Q: An exposed phenylalanine, right beside a glutamate, marks this site on a bacterial nucleotidyltransferase. The target sequence, possibly a single domain, is MAKNPSKNVILGKIDISSLLMAYQKSESGLRNAKTDLEKAGAIQYFEFTFELAWKTMRRILVDRGKTLNSPKTVFREAALEHLIEDPEIWFSFINDRNETVHTYNHKKAHEIFSHLNSFDDEMKKFIRNIQHLDD

The starting design, a 68-residue minibinder, is MSEEIKELKELYKIVDKRQDEQAELLMSKIKEKDEIDPEEFKEILGKISFLWLLMVKIEKKIEELEAQ

The predicted pose of the binder on its target:
Amino acid sequence: MAKNPSKNVILGKIDISSLLMAYQKSESGLRNAKTDLEKAGAIQYFEFTFELAWKTMRRILVDRGKTLNSPKTVFREAALEHLIEDPEIWFSFINDRNETVHTYNHKKAHEIFSHLNSFDDEMKKFIRNIQHLDD
Amino acid sequence: MSEEIKELKELYKIVDKRQDEQAELLMSKIKEKDEIDPEEFKEILGKISFLWLLMVKIEKKIEELEAQ
Repeated sequence: MAKNPSKNVILGKIDISSLLMAYQKSESGLRNAKTDLEKAGAIQYFEFTFELAWKTMRRILVDRGKTLNSPKTVFREAALEHLIEDPEIWFSFINDRNETVHTYNHKKAHEIFSHLNSFDDEMKKFIRNIQHLDD
Repeated sequence: MSEEIKELKELYKIVDKRQDEQAELLMSKIKEKDEIDPEEFKEILGKISFLWLLMVKIEKKIEELEAQ
């Protein structure tokens, strides 16, 4: 009955359906964004997806016995635990996240938007890694 | 010092929990596909972002105090 490794149970206890939906909308929004309004929408889904991603990482790590509170500590440990490859890239997404409060500035919005392909690439790697934990 | 850091860490947990609640609310609204009011989406996301910035400020203050 409880013979399975804890990997599937951890993902079953951690509902990642919201993360996957947010990522799909982030990726689709980025791919289809042409107008400034559509780019603002893509940035909004970056904000939401980023929040779900780091909290999902934290939940996985806490389930492994870590005591972690902040995004930087989560990204460092996630890299050590092979949930992500490079925590420095994720630190740069923290900076992008902090700057989203300035998207009323079109120059700032375009700068953040230009980083979203990198974010979606790193999200794809993260999602692949946690889906393989089910194996 | 220790008491102030302890209080800030407790505040961080409260802000973090509130942000989780807003994230869950926003996701439940998104799952109601085609029914989310754009202004409602923006309002909830704004709360999530405000709480994020509070967490950043609290963490920065804790780091400053621990560096003493």

How does it sit?

A: Two binder helices lie across that phenylalanine, the target's Phe48, and its neighbours. All structures and binding effects here are predicted, not measured. Each mutant is built on the running best and compared with it.

Q: What does changing the binder's isoleucine 30 to leucine do?

A: Predicted binding is essentially unchanged, so Ile30 stays. Either side chain packs from the first helix against target Phe48, which suggests tolerance for a similar hydrophobic shape.

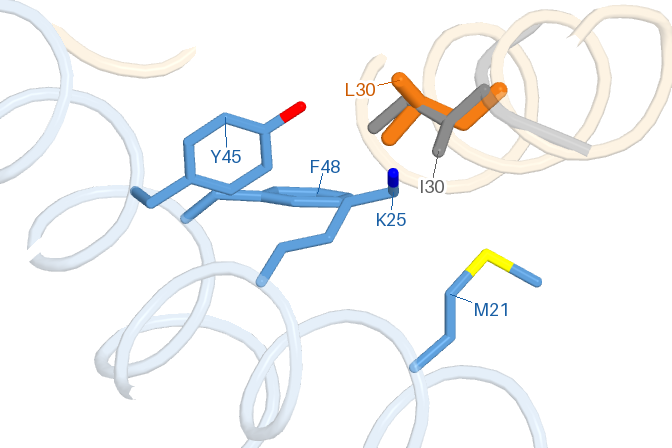
Isoleucine 30 to leucine near Met21, Lys25, Tyr45 and Phe48, with the old side chain gray, the new orange and target residues blue. These views use one predicted model apiece and draw its polar contacts as dashes; some don't hold up in repeat predictions, and the text doesn't count them.

Q: And leucine 45 to serine with leucine 53 to isoleucine, on the second helix?

A: The pair comes out behind in the prediction. Leu45 packs against target Gln44, Glu47 and Phe48, whereas serine makes no lasting contact, perhaps being too short. Ile53 still meets target Val101, but binder Gln19 loses its hydrogen bond to target Glu51.

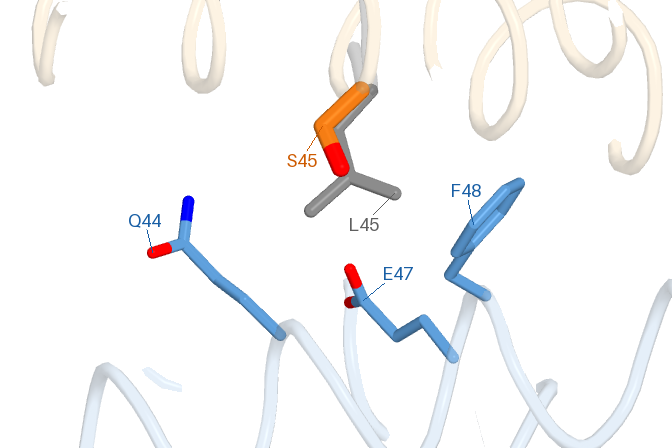
Leucine 45 to serine, with target Gln44, Glu47 and Phe48.

Q: Leucine 26 to glutamate, on the first helix?

A: This is predicted to weaken binding. Leucine rests against target Phe48 and glutamate loses that contact, probably because a carboxylate prefers water to an aromatic face.

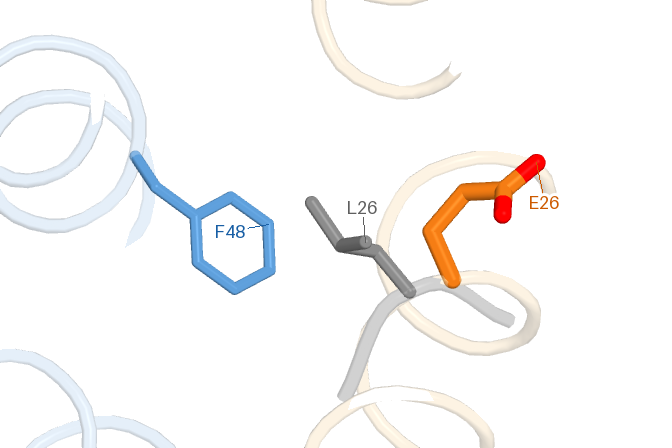
Leucine 26 to glutamate, with target Phe48.

Q: What about tyrosine 12 to glutamine, leucine 26 to tyrosine, methionine 27 to leucine and leucine 45 to arginine together?

A: That mutant is far inferior by the score, with no reliable placement on the target. Originally, Tyr12 hydrogen-bonds to the backbone of target Asn69, and the other three pack around Phe48. No single substitution can be blamed.

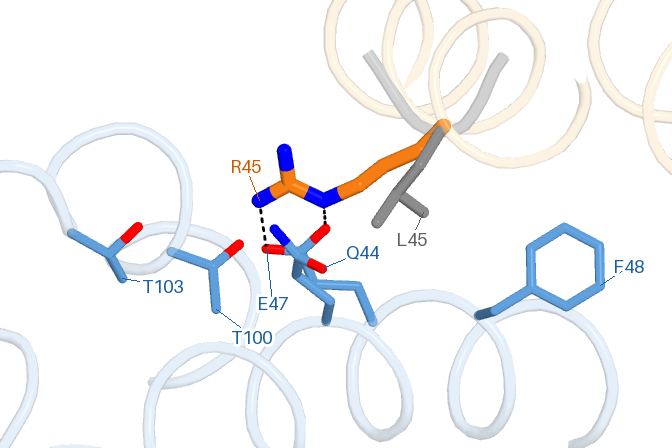
Leucine 45 to arginine, with target Gln44, Glu47, Phe48, Thr100 and Thr103.

Q: Phenylalanine 41 to arginine, on the second helix?

A: It is predicted to weaken binding greatly. Phe41 packs against target Gln44 and Tyr45. Arginine still meets Tyr45 and hydrogen-bonds to Gln44, but binder Leu45 loses touch with target Glu47. The new bond apparently cannot replace the ring's fit.

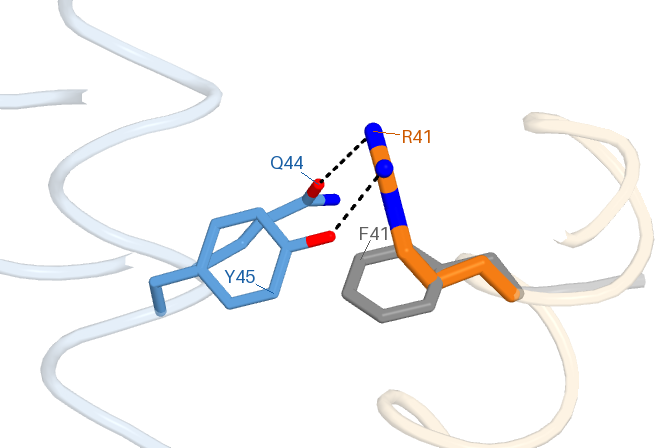
Phenylalanine 41 to arginine, with target Gln44 and Tyr45.

Q: Tyrosine 12 to tryptophan with leucine 45 to asparagine?

A: These come out far behind in the prediction. Tryptophan loses tyrosine's bond to the target Asn69 backbone and only grazes Asn69 and Arg58. Asn45 trades packing for hydrogen bonds to target Glu47 and the Gln44 backbone, while binder Ser49 loses its bond to Glu47. This mutant cannot separate their effects.

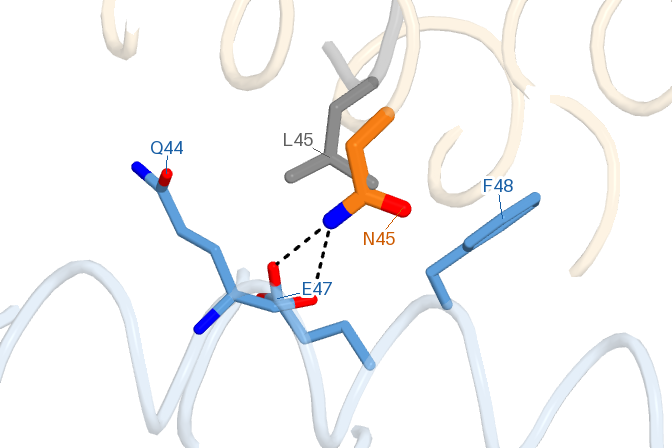
Leucine 45 to asparagine, with target Gln44, Glu47 and Phe48.

Q: How about aspartate 20 to glutamate, lysine 42 to arginine, isoleucine 48 to leucine and methionine 55 to glutamine?

A: The combination is inferior by the score. Position 20 switches its salt bridge from target Lys55 to Arg58, Leu48 loosens the packing on target Phe48, and Gln55 gives up methionine's contact with target Trp54. Position 42 only brushes target Gln44 either way. Binder Gln19 also loses its bond to Glu51, so several small losses may add up.

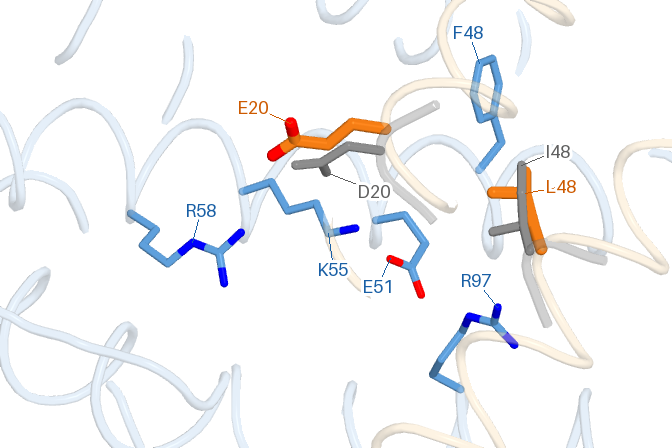
Aspartate 20 to glutamate and isoleucine 48 to leucine, with target Phe48, Glu51, Lys55, Arg58 and Arg97.

Q: Methionine 27 to serine with serine 49 to threonine, one on each helix?

A: Together they are predicted to strengthen binding, and this becomes the running best. Ser27 exchanges packing on target Ser18, Met21 and Phe48 for a hydrogen bond to Ser18. Thr49 keeps serine's bonds to target Glu47 and Arg97 and adds packing on Arg97, plausibly through its methyl group. Binder Ile48 gains contact with target Glu51, while binder Lys31 leaves Met21. Either substitution could be responsible.

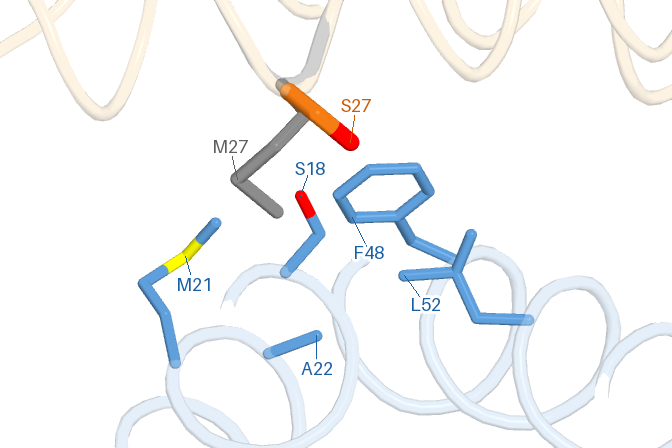
Methionine 27 to serine, with target Ser18, Met21, Ala22, Phe48 and Leu52.

Q: Glutamate 59 to aspartate, late in the second helix?

A: The score is about level, and Glu59 stays. Glutamate hydrogen-bonds to Ser70 in a target loop, which the shorter aspartate hardly reaches. That bond seems dispensable.

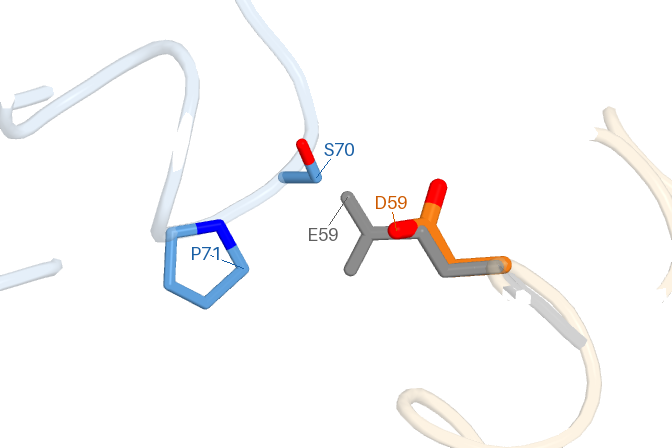
Glutamate 59 to aspartate, with target Ser70 and Pro71.

Q: Tyrosine 12 to leucine with serine 27 to aspartate?

A: This pair is predicted to weaken binding sharply, and no dependable bound arrangement emerges. Leucine cannot make tyrosine's hydrogen bond to target Asn69, and aspartate puts a charge where serine bonds to target Ser18. Either might matter.

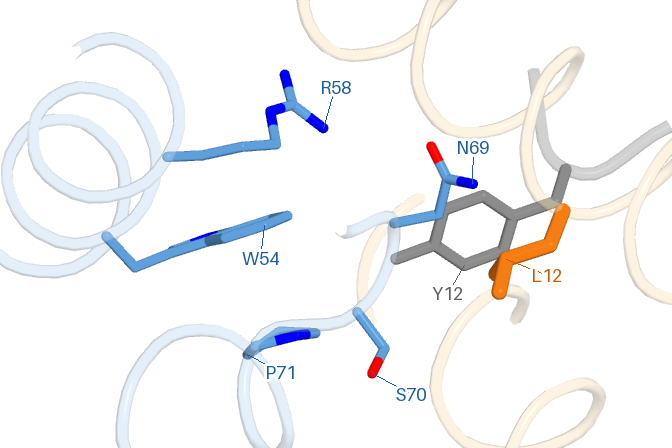
Tyrosine 12 to leucine, with target Trp54, Arg58, Asn69, Ser70 and Pro71.

Q: Alanine 23 to leucine, on the first helix?

A: It is superior by the score and becomes the running best. Alanine scarcely reaches target Phe48 and Leu52. Leucine packs against both, plus Glu51 and Lys55, apparently filling a gap with nonpolar surface.

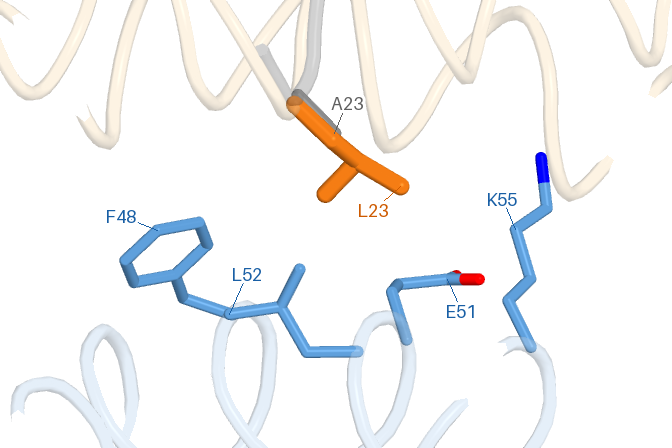
Alanine 23 to leucine, with target Phe48, Glu51, Leu52 and Lys55.

Q: Glutamate 59 to tyrosine?

A: The prediction puts it far behind. The binder docks differently, with tyrosine against target Leu37 instead of Ser70. Since aspartate is tolerated, the ring's bulk or the lost charge is a likelier cause than the lost hydrogen bond.

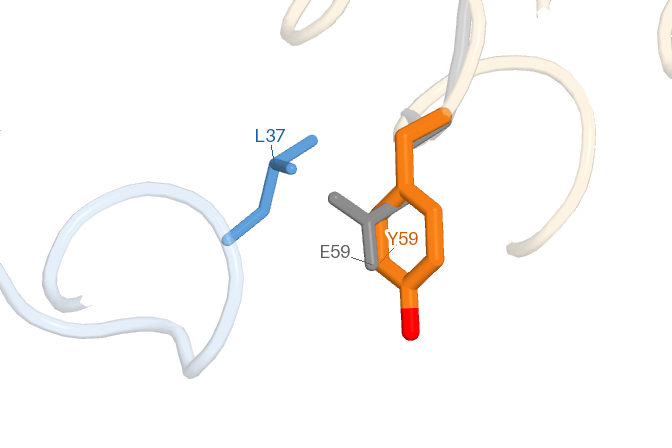
Glutamate 59 to tyrosine, with target Leu37 and the old binder laid onto the new pose.

Q: Leucine 45 to asparagine on its own?

A: Predicted binding holds roughly steady, and Leu45 stays. Hydrogen bonds to target Glu47 and the Gln44 backbone seem to compensate for leucine's packing. This points toward Trp12 in the earlier pairing, although the surrounding design has since changed.

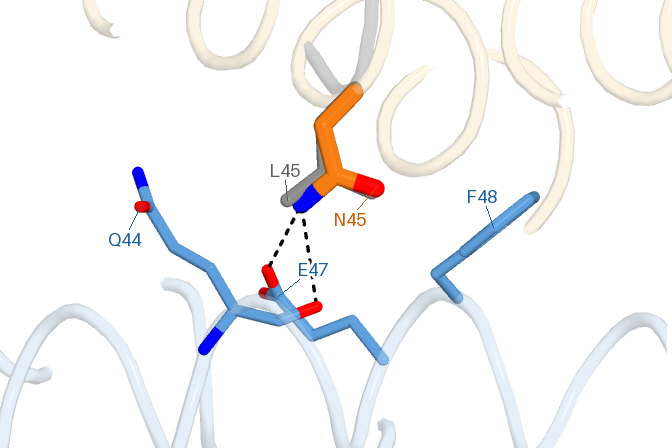
Leucine 45 to asparagine, with target Gln44, Glu47 and Phe48.

Q: Arginine 18 to lysine with lysine 31 to methionine, both on the first helix?

A: They come out about even in the prediction and are not kept. Binder position 18 makes no lasting contact either way. Lys31 by now hydrogen-bonds to target Ser17 and Ser18, whereas methionine packs on Met21, seemingly a fair exchange.

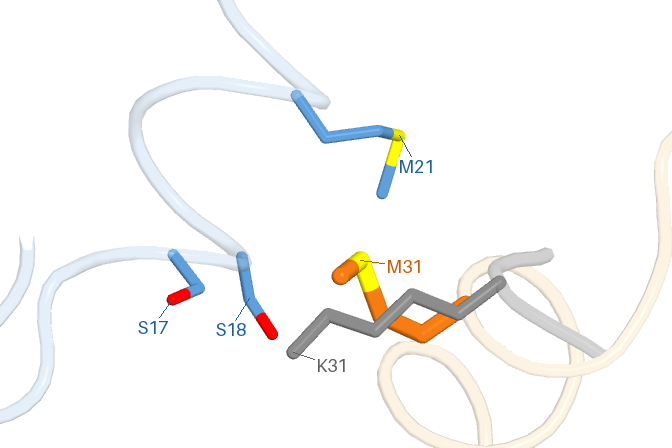
Lysine 31 to methionine, with target Ser17, Ser18 and Met21.

Q: Glutamine 19 to asparagine, lysine 31 to methionine, aspartate 34 to glycine and leucine 51 to phenylalanine?

A: This mutant comes out ahead in the prediction and becomes the running best. Asn19 keeps the hydrogen bonds to target Glu51 and Lys55, and Met31 trades lysine's bonds for packing on Ser17 and Met21. In the binder's loop, Asp34 only skims target Lys25, whereas Gly34 bonds to it through its backbone, perhaps helped by flexibility. Binder position 51 has no steady contact before or after. Binder Tyr12 gains packing on target Ser70, and binder Asp16 loses a backbone bond to Lys55. Credit belongs to the group.

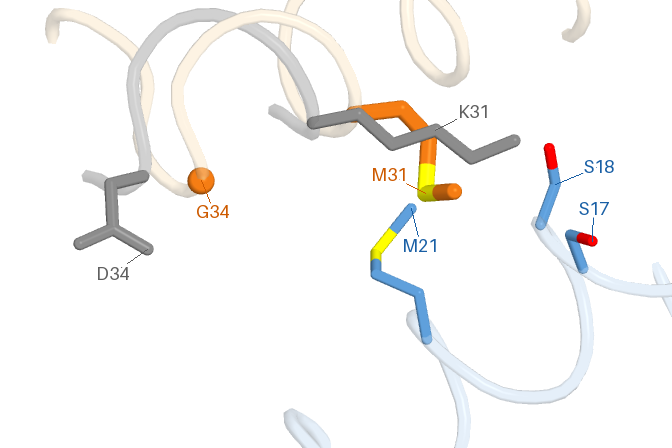
Lysine 31 to methionine and aspartate 34 to glycine, with target Ser17, Ser18 and Met21.

Q: Aspartate 20 to leucine, on the first helix?

A: It is far inferior by the score, and the binder's position becomes uncertain. Aspartate forms a salt bridge with target Lys55, which leucine cannot do. This basic patch probably needs an acidic partner.

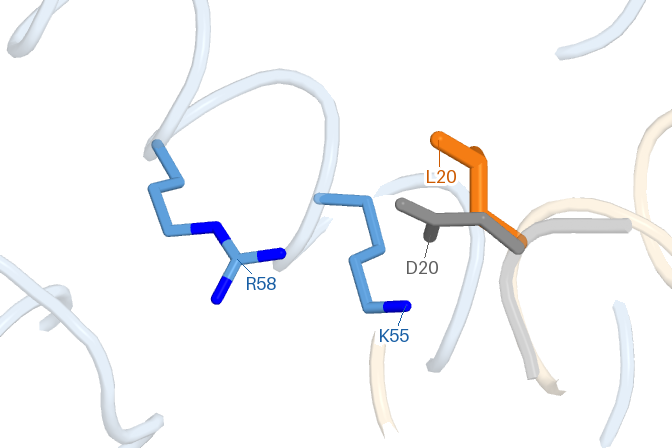
Aspartate 20 to leucine, with target Lys55 and Arg58 and the mutant laid onto the earlier pose.

Q: Leucine 23 to tyrosine, leucine 26 to phenylalanine, leucine 45 to phenylalanine and isoleucine 48 to tryptophan?

A: These are predicted to weaken binding severely, and the binder shifts. All the new rings touch target Phe48, but Phe26 takes over position 23's contacts with Glu51 and Leu52, Phe45 leaves Gln44 and Glu47 for Tyr45, and Trp48 leaves Glu51 for Gln44. Their combined bulk may not fit the original arrangement.

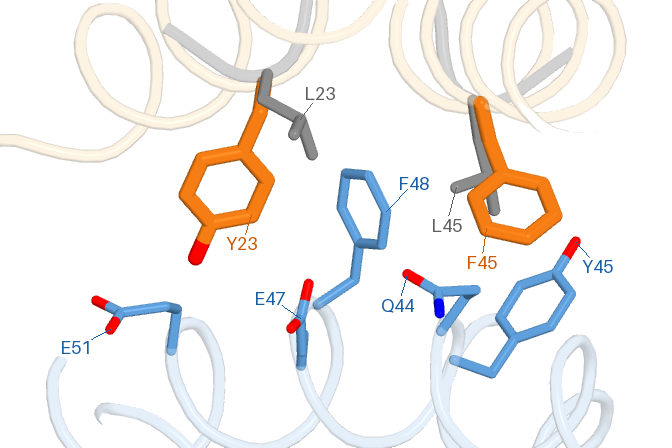
Leucine 23 to tyrosine and leucine 45 to phenylalanine, with target Gln44, Tyr45, Glu47, Phe48 and Glu51 and the old binder laid onto the new pose.

Q: Which design is best overall?

A: The one carrying Asn19, Leu23, Ser27, Met31, Gly34, Thr49 and Phe51. It is far superior to the start by the score, with a confidently predicted interface. Its sequence is MSEEIKELKELYKIVDKRNDEQLELLSSKIMEKGEIDPEEFKEILGKITFFWLLMVKIEKKIEELEAQ

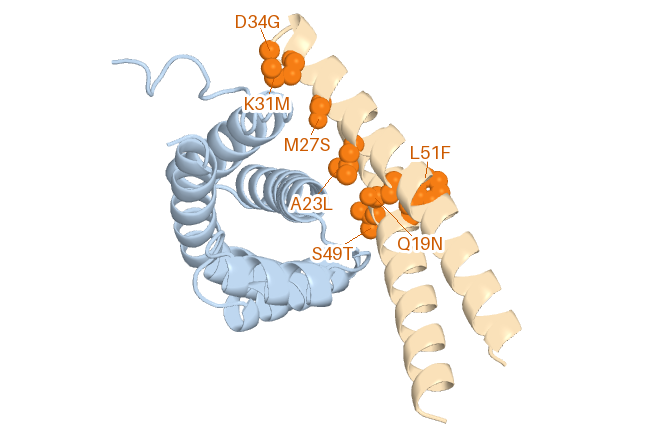
The final complex, with the target pale blue, the binder pale orange and side chains that differ from the start as orange spheres.

Q: What does this target want from a binder?

A: The predictions favor medium-sized hydrophobic side chains around target Phe48, at binder positions 23, 26 and 30, with leucine or asparagine at 45 and phenylalanine at 41. They favor acidic Asp16 and Asp20 facing target Lys55 and Arg58, an amide at 19 for Glu51 and Lys55, and a hydroxyl at 49 for Glu47 and Arg97. Binder Trp52 packs among target Phe50, Glu51, Trp54, Pro71 and Arg97, though no mutant tests it. Tyr12 looks worth keeping, but changes only alongside other substitutions. The predictions disfavor glutamate at 26, arginine at 41, leucine at 20, tyrosine at 59, and crowding Phe48 with several large rings at once.